Reshaping a nanobody against a bacterial response regulator

An arginine stood out on the target, a response regulator transcription factor from Actinomycetota: in the starting model, the nanobody met it with a salt bridge, hydrogen bonds and nonpolar contact all at once. Every structure and every effect on binding described here came from computational prediction, and none was measured.

The target sequence: MLAELEALVPVAADRRHASRRPDEALTPHEQEVLALVAEGRSNREIADRLYISAKTVSVHVSNILSKLAAGGRTEAVAIARRRGLLKD

The starting nanobody: QVQLQESGGGLVQAGGSLRLSCAVSGISSSFPIMYWYRQAPGKQRELVAIIFSDGFTNYADSAKGRFTISRDNTKNTVYLQMDNLKPEDTAVYYCNALRFGKDYWGQGTQVTVSS

A model of the two together, with the target as the first chain:
Amino acid sequence: MLAELEALVPVAADRRHASRRPDEALTPHEQEVLALVAEGRSNREIADRLYISAKTVSVHVSNILSKLAAGGRTEAVAIARRRGLLKD
Amino acid sequence: QVQLQESGGGLVQAGGSLRLSCAVSGISSSFPIMYWYRQAPGKQRELVAIIFSDGFTNYADSAKGRFTISRDNTKNTVYLQMDNLKPEDTAVYYCNALRFGKDYWGQGTQVTVSS
Repeated sequence: MLAELEALVPVAADRRHASRRPDEALTPHEQEVLALVAEGRSNREIADRLYISAKTVSVHVSNILSKLAAGGRTEAVAIARRRGLLKD
Repeated sequence: QVQLQESGGGLVQAGGSLRLSCAVSGISSSFPIMYWYRQAPGKQRELVAIIFSDGFTNYADSAKGRFTISRDNTKNTVYLQMDNLKPEDTAVYYCNALRFGKDYWGQGTQVTVSS
């Protein structure tokens, strides 16, 4: 009678899972942004290298975090390395 | 590994046209982001044009309206069509690929525009 209430508590976890996208594969552009993030480059440095705006880089980073279910850049890089997403 | 070979450079009179080619090999998945740069004697290398993995393009101000970057995915080749050439376009032109954060460069092709 009770265990179902604990199952209902996953609403917060469901919000994290609800942000999962059916298309969890990174786009080619997102792959390049993530590789530059993994090299320790700032959004401004990435923007300069790719000849796009820092705001556009920020959008790409946010999409990457969402697709990887990562809480931040460091976690995203760790996940990507474990999944082999940074290989040439 | 990604490898790049440029061709199509040469001597041309002012007002003329040239088409540069960059043959790309070693691609296992999506096409890399591709750039054309040029470097004139005594000057810093400068961007000319970009073609992104999704096919969107962008140009340096000096190239807009005269140069066109394009890609043929069936031949794995990137082109730079250069029209209405001027003596200040004289430079070594390099293609460059960005893939997984690494830069790959061709050897360059000389373009010389005589007045």

Residues were numbered sequentially along each chain, without an antibody scheme. That arginine was target R49, surrounded by binder Y35, N96, L98 and D103. Nearby, target Y51 lay against the nanobody's framework and CDR2, while target E32 met the backbone of CDR3. Each mutant was built from the best design so far, the baseline, and compared with it. All replacements were in the binder.

1. R99->I, in CDR3, ranked far worse than the starting design. The arginine had only grazed target E32 and D88, yet with isoleucine the nanobody could not be placed reliably. A positive charge near those acidic side chains may have mattered more than the faint contact suggested.

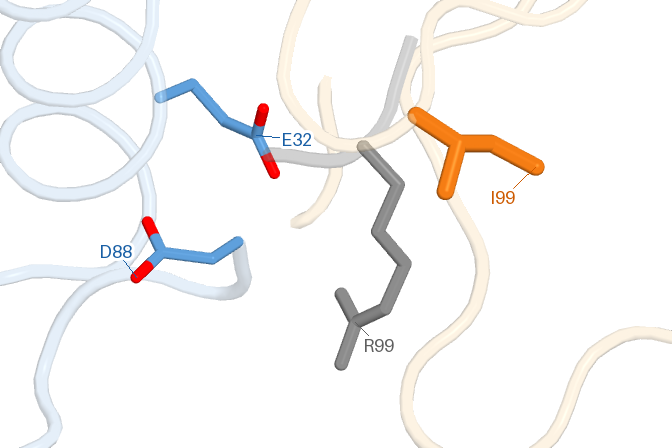
R99->I near target E32 and D88, with the old side chain in gray, the new one in orange and target residues in blue. Here and below, any dashes link polar atoms that lie close in one sampled model; the text goes by what most predictions agree on, which may be fewer bonds.

2. F100->V, the next position along, came out far behind in the prediction. Phenylalanine had rested against target L86, K87 and D88 while its backbone hydrogen-bonded to E32. The mutant had no convincing docked arrangement, perhaps because short, beta-branched valine could not reach across that surface.

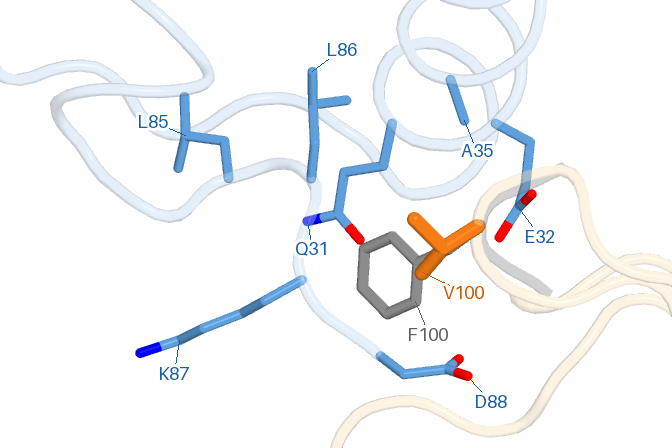
F100->V beside target E32, L86, K87 and D88.

3. I50->V, in CDR2, ranked worse. Both side chains touched target Y51, but the surroundings shifted: binder Y35 left Y51 and engaged target L50, while binder N58 came against Y51. Removing a methyl group apparently rearranged the packing around this tyrosine unfavorably.

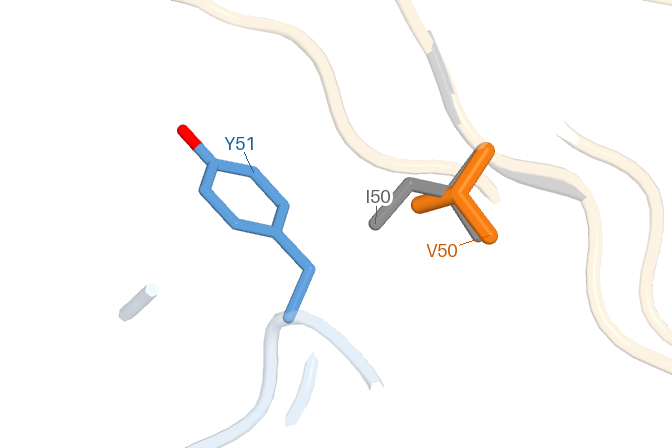
I50->V at target Y51, with the old binder overlaid on the new pose.

4. L98->H, in CDR3, was predicted to be strongly deleterious. Leucine had lain against target R49, and with histidine no dependable complex emerged. An arginine's hydrocarbon stem makes a good partner for an aliphatic side chain, and a polar ring was probably a poor substitute.

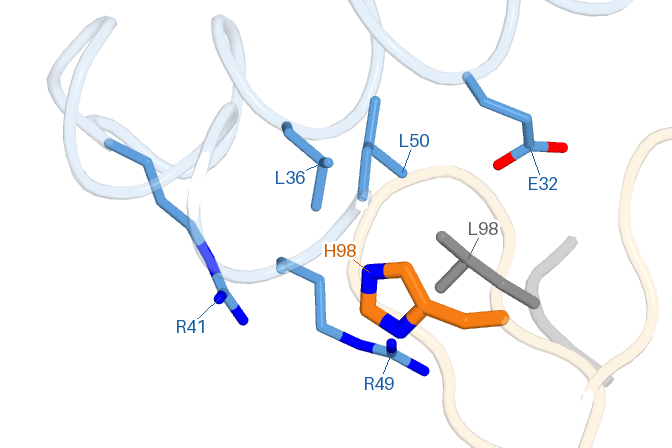
L98->H overlaid on the earlier pose, near target L36 and R49.

5. F52->L, in CDR2, came out ahead and became the baseline. Phenylalanine had contacted target H29 and I52, whereas leucine contacted H29 and L50. Binder I50 now reached target L50, binder S53 met H29, and binder F56 took over I52, although binder G101 lost its backbone hydrogen bond to E32. The smaller hydrophobic residue seemed to let CDR2 settle more closely.

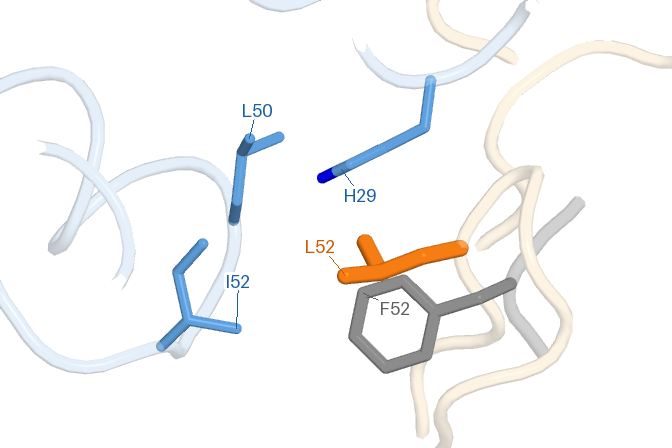
F52->L among target H29, L50 and I52.

6. N96->Y + F100->H, both in CDR3, ranked far worse. The asparagine had hydrogen-bonded to target R49, and the phenylalanine had covered target A35 and the stretch from L86 to D88. The mutant's placement was uncertain. Crowding at R49 or poorer nonpolar contact at position 100 could each have been responsible.

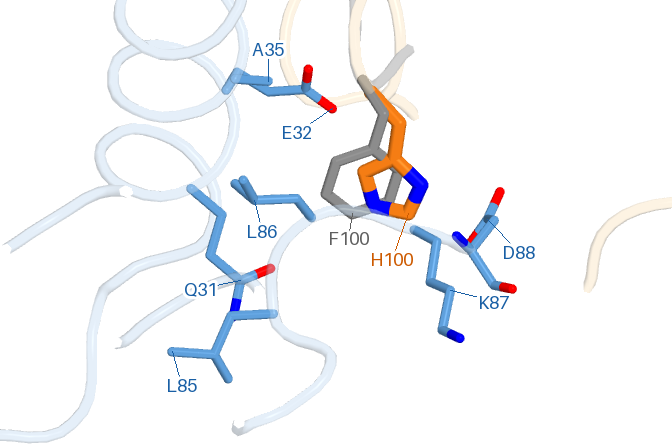
F100->H overlaid on the earlier pose, near target A35, L86 and K87.

7. G101->A, in CDR3, was predicted to be beneficial and joined L52 in the baseline. Glycine had hardly reached the target helix bearing A35, L36 and E39, while alanine made steady contact with those residues. Its methyl group plausibly filled a small gap and may have stiffened the loop, outweighing some lost packing between binder R99 and target D88.

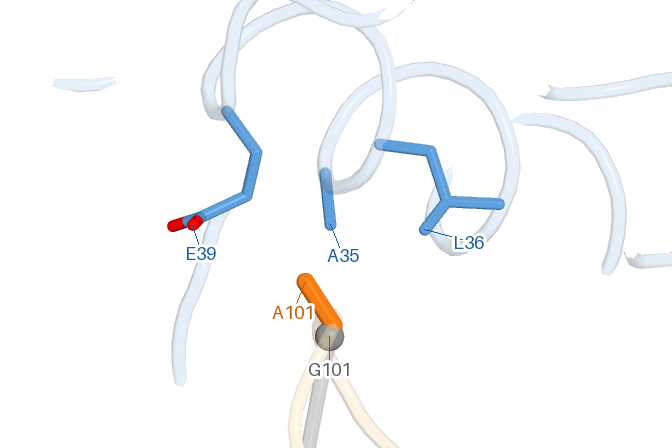
G101->A facing target A35, L36 and E39.

8. S28->T, in CDR1, was predicted to be neutral and was not kept. Serine had no lasting partner, whereas threonine hydrogen-bonded to target D88, and binder R99 again leaned on D88. An exposed hydrogen bond competes with water, which might explain why these additions brought no clear advantage.

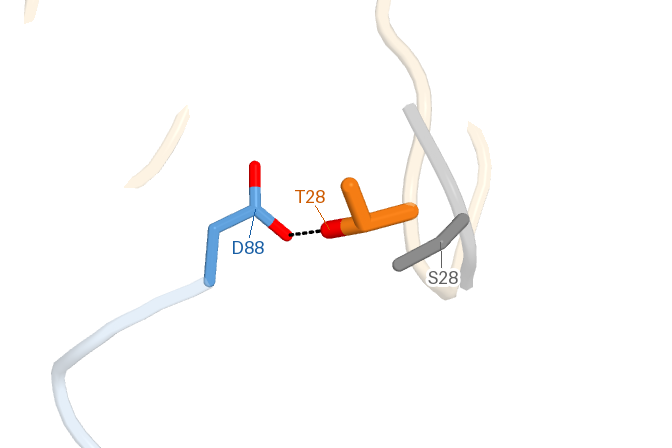
S28->T beside target D88.

9. F56->D + F100->E, in CDR2 and CDR3, came out far behind. Aspartate gave up the contact with target I52. Glutamate retained the backbone hydrogen bond to target E32 and touched K87, but lost A35, L86 and D88, and binder R99 lost its salt bridge to D88. The pair removed hydrophobic surface and brought negative charge near an acidic patch, both likely costs.

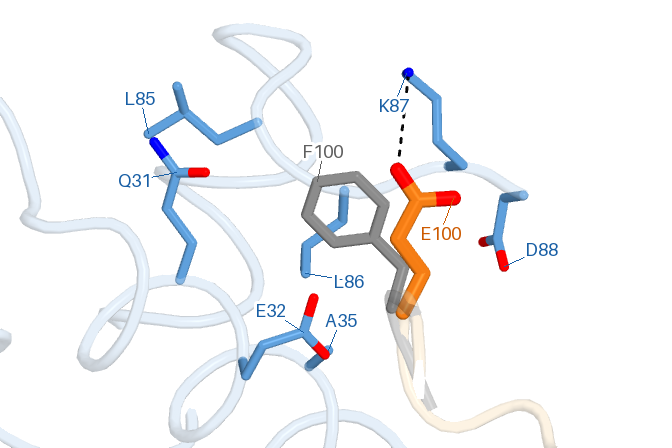
F100->E with target E32, A35, L86, K87 and D88.

10. I33->Y + R99->K, in CDR1 and CDR3, ranked far worse. Tyrosine kept isoleucine's contact with target E32 and added H29 and L50, while neighboring contacts shifted. Arginine had by now formed salt bridges with target E32 and D88, but lysine merely brushed E32. Charge alone may have been insufficient, though the bulky tyrosine could also have been at fault.

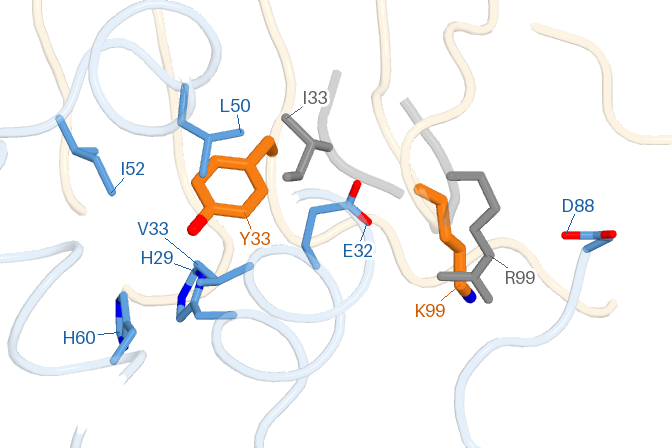
I33->Y + R99->K near target H29, E32, L50 and D88.

11. S28->T + F100->L ranked better, and both replacements entered the baseline. Threonine gave CDR1 a hydrogen bond and close contact with target D88. Leucine preserved the backbone bond to target E32 and the contacts with A35, L86 and K87, exchanging D88 for Q31. Since S28->T alone had been neutral, the gain probably came from the leucine or from the two together.

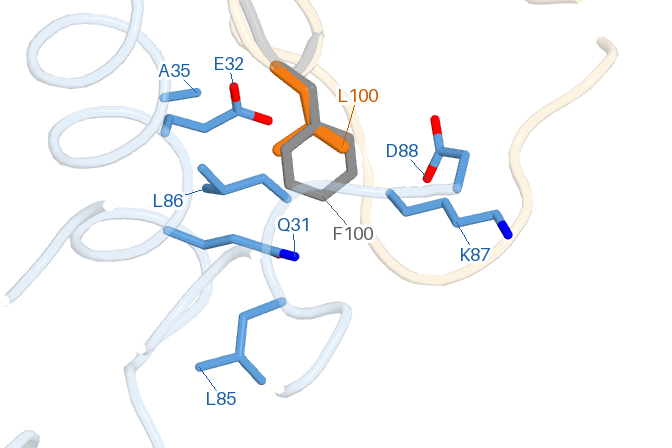
F100->L among target Q31, E32, A35, L86 and K87.

12. I50->N + L52->Q, both in CDR2, was predicted to be strongly deleterious. Between them, the old side chains had covered target H29, L50 and Y51. With amides in their place, the prediction found no trustworthy binding mode, consistent with this patch preferring nonpolar partners.

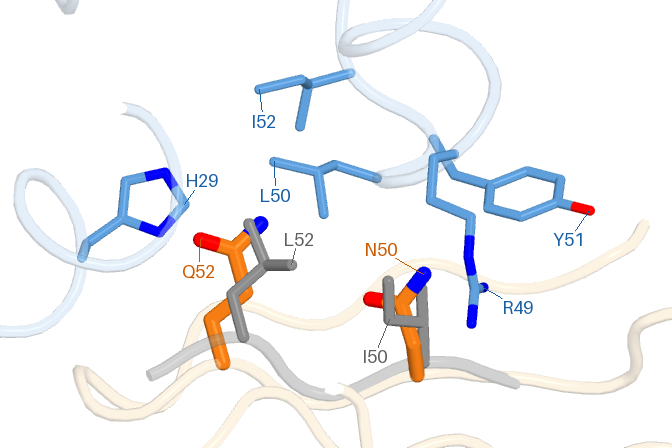
I50->N + L52->Q overlaid on the earlier pose, near target H29, L50 and Y51.

13. L52->H + N58->W, also in CDR2, fell far behind the baseline. Histidine hydrogen-bonded to target H29 but lost leucine's contact with L50. Tryptophan forfeited asparagine's hydrogen bond to the backbone of target Y51 and found no stable partner. Several CDR1 contacts vanished too, suggesting a wider shift that could not be assigned to either replacement.

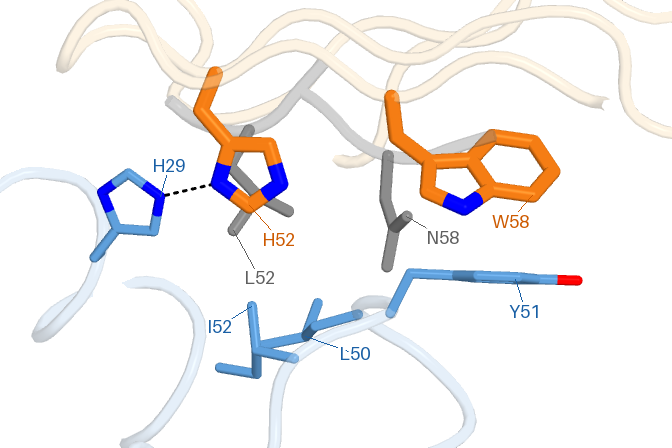
L52->H + N58->W beside target H29, L50, Y51 and I52.

14. R99->G ranked far worse. It removed the side chain bridging target E32 and D88, and the complex was no longer well defined. Glycine may also have loosened CDR3, but isoleucine had fared similarly, so loss of the arginine was the simpler explanation.

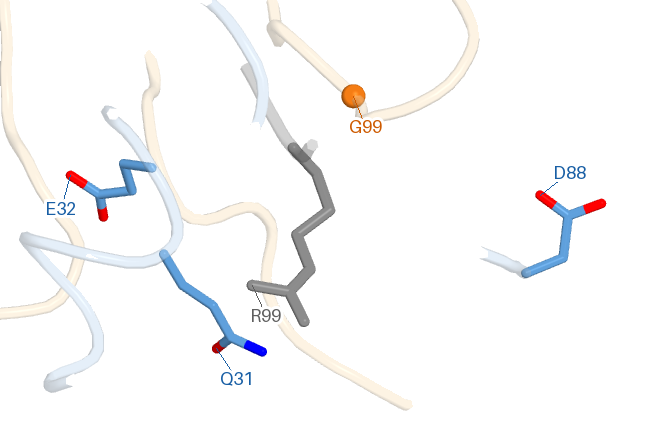
R99->G near target Q31, E32 and D88.

15. S53->I, in CDR2, came out behind. Serine had fitted against target P28 and H29, while isoleucine touched P28 and E32. Binder L52 lost its hold on target H29 and L50, and binder L100 parted from L86. The extra bulk appeared to push useful contacts apart.

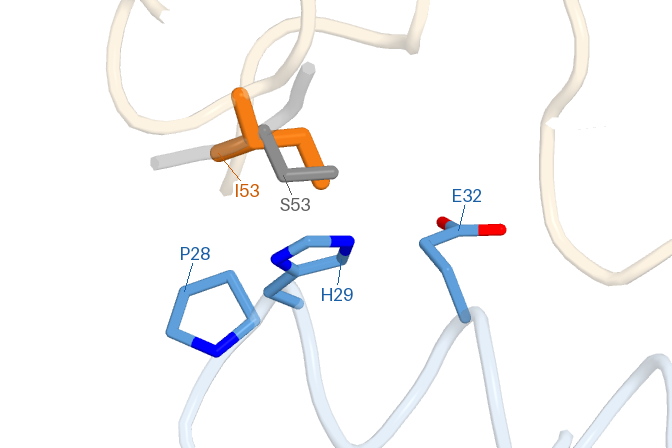
S53->I beside target P28, H29 and E32.

16. L98->Q was predicted to be highly deleterious. Leucine had nestled against target L36 and R49, and glutamine left the nanobody without a credible position. Together with the histidine mutant, this suggested that position 98 needed nonpolar character.

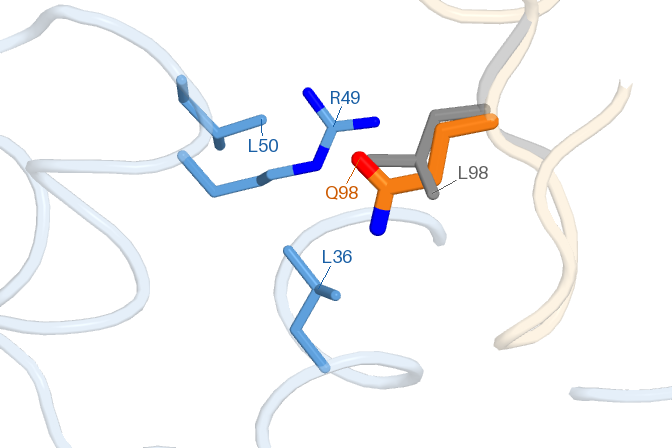
L98->Q overlaid on the earlier pose, near target L36, R49 and L50.

17. L52->S ranked far worse. Leucine had spanned target H29 and L50, but serine scarcely reached H29. Binder S53 and D54 also lost H29, and binder I50 lost target L50. Trimming phenylalanine to leucine had helped, but serine was presumably too small and polar to support this cluster.

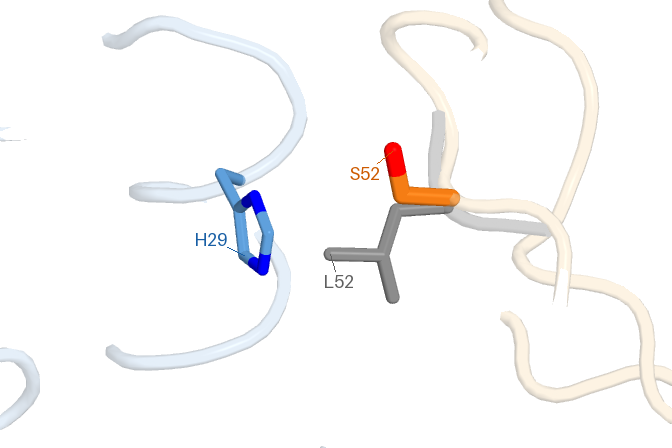
L52->S at target H29, with the old binder overlaid on the new pose.

18. N96->Y + A101->Y came out far behind in the prediction. Asparagine had hydrogen-bonded to target R49 and alanine had sat against A35 and E39, whereas the mutant could not be docked with confidence. Either ring might have been too large. Both mutants containing N96->Y fared badly, but neither tested it alone.

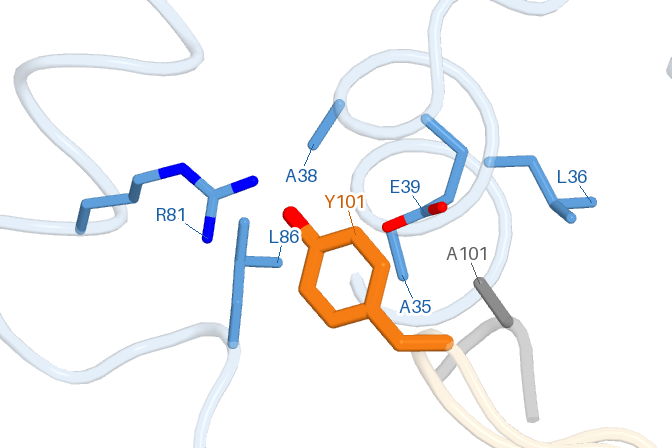
A101->Y overlaid on the earlier pose, near target A35, L36 and E39.

The best design overall was mutant 11, which carried S28->T + F52->L + F100->L + G101->A and ranked far better than the start, with a confidently predicted interface.

Its sequence: QVQLQESGGGLVQAGGSLRLSCAVSGITSSFPIMYWYRQAPGKQRELVAIILSDGFTNYADSAKGRFTISRDNTKNTVYLQMDNLKPEDTAVYYCNALRLAKDYWGQGTQVTVSS

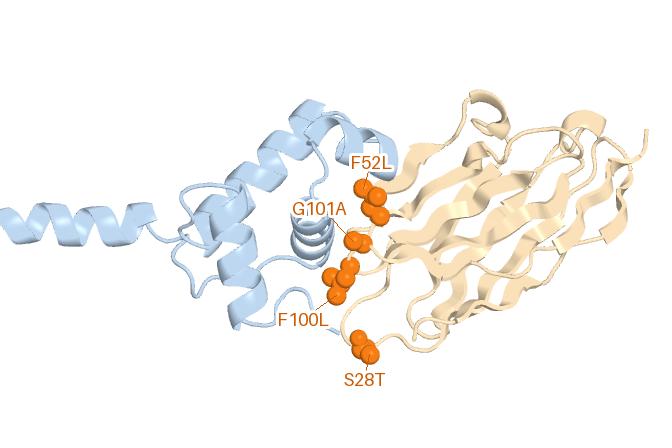
The whole final complex, with the target in pale blue, the binder in pale orange and side chains that differ from the start as orange spheres.

So what did this target want from a binder? In CDR3, the predictions favored leucine at 98 against target L36 and R49, and arginine at 99 between target E32 and D88. They favored a sizeable hydrophobic residue at 100, with leucine in the best design, reaching target A35, L86 and K87 while its backbone bonded to E32. At 101, alanine suited the target helix better than glycine.

In CDR2, they favored medium-sized aliphatic side chains, isoleucine at 50 and leucine at 52, over target H29, L50 and Y51, with a small residue at 53. Binder Y35, Y37, N96 and D103 supplied polar partners for target R49, although their individual worth was never isolated, and threonine at 28 was neutral by itself.

The predictions argued against removing the arginine at 99, putting polar residues at 52 or 98, shortening 50 or 100 to valine, and adding bulk at 53. Acidic replacements at 56 and 100 and new large aromatic residues also looked unfavorable, though only in paired replacements. The gains came from modest adjustments of nonpolar shape that left the charged contacts in place.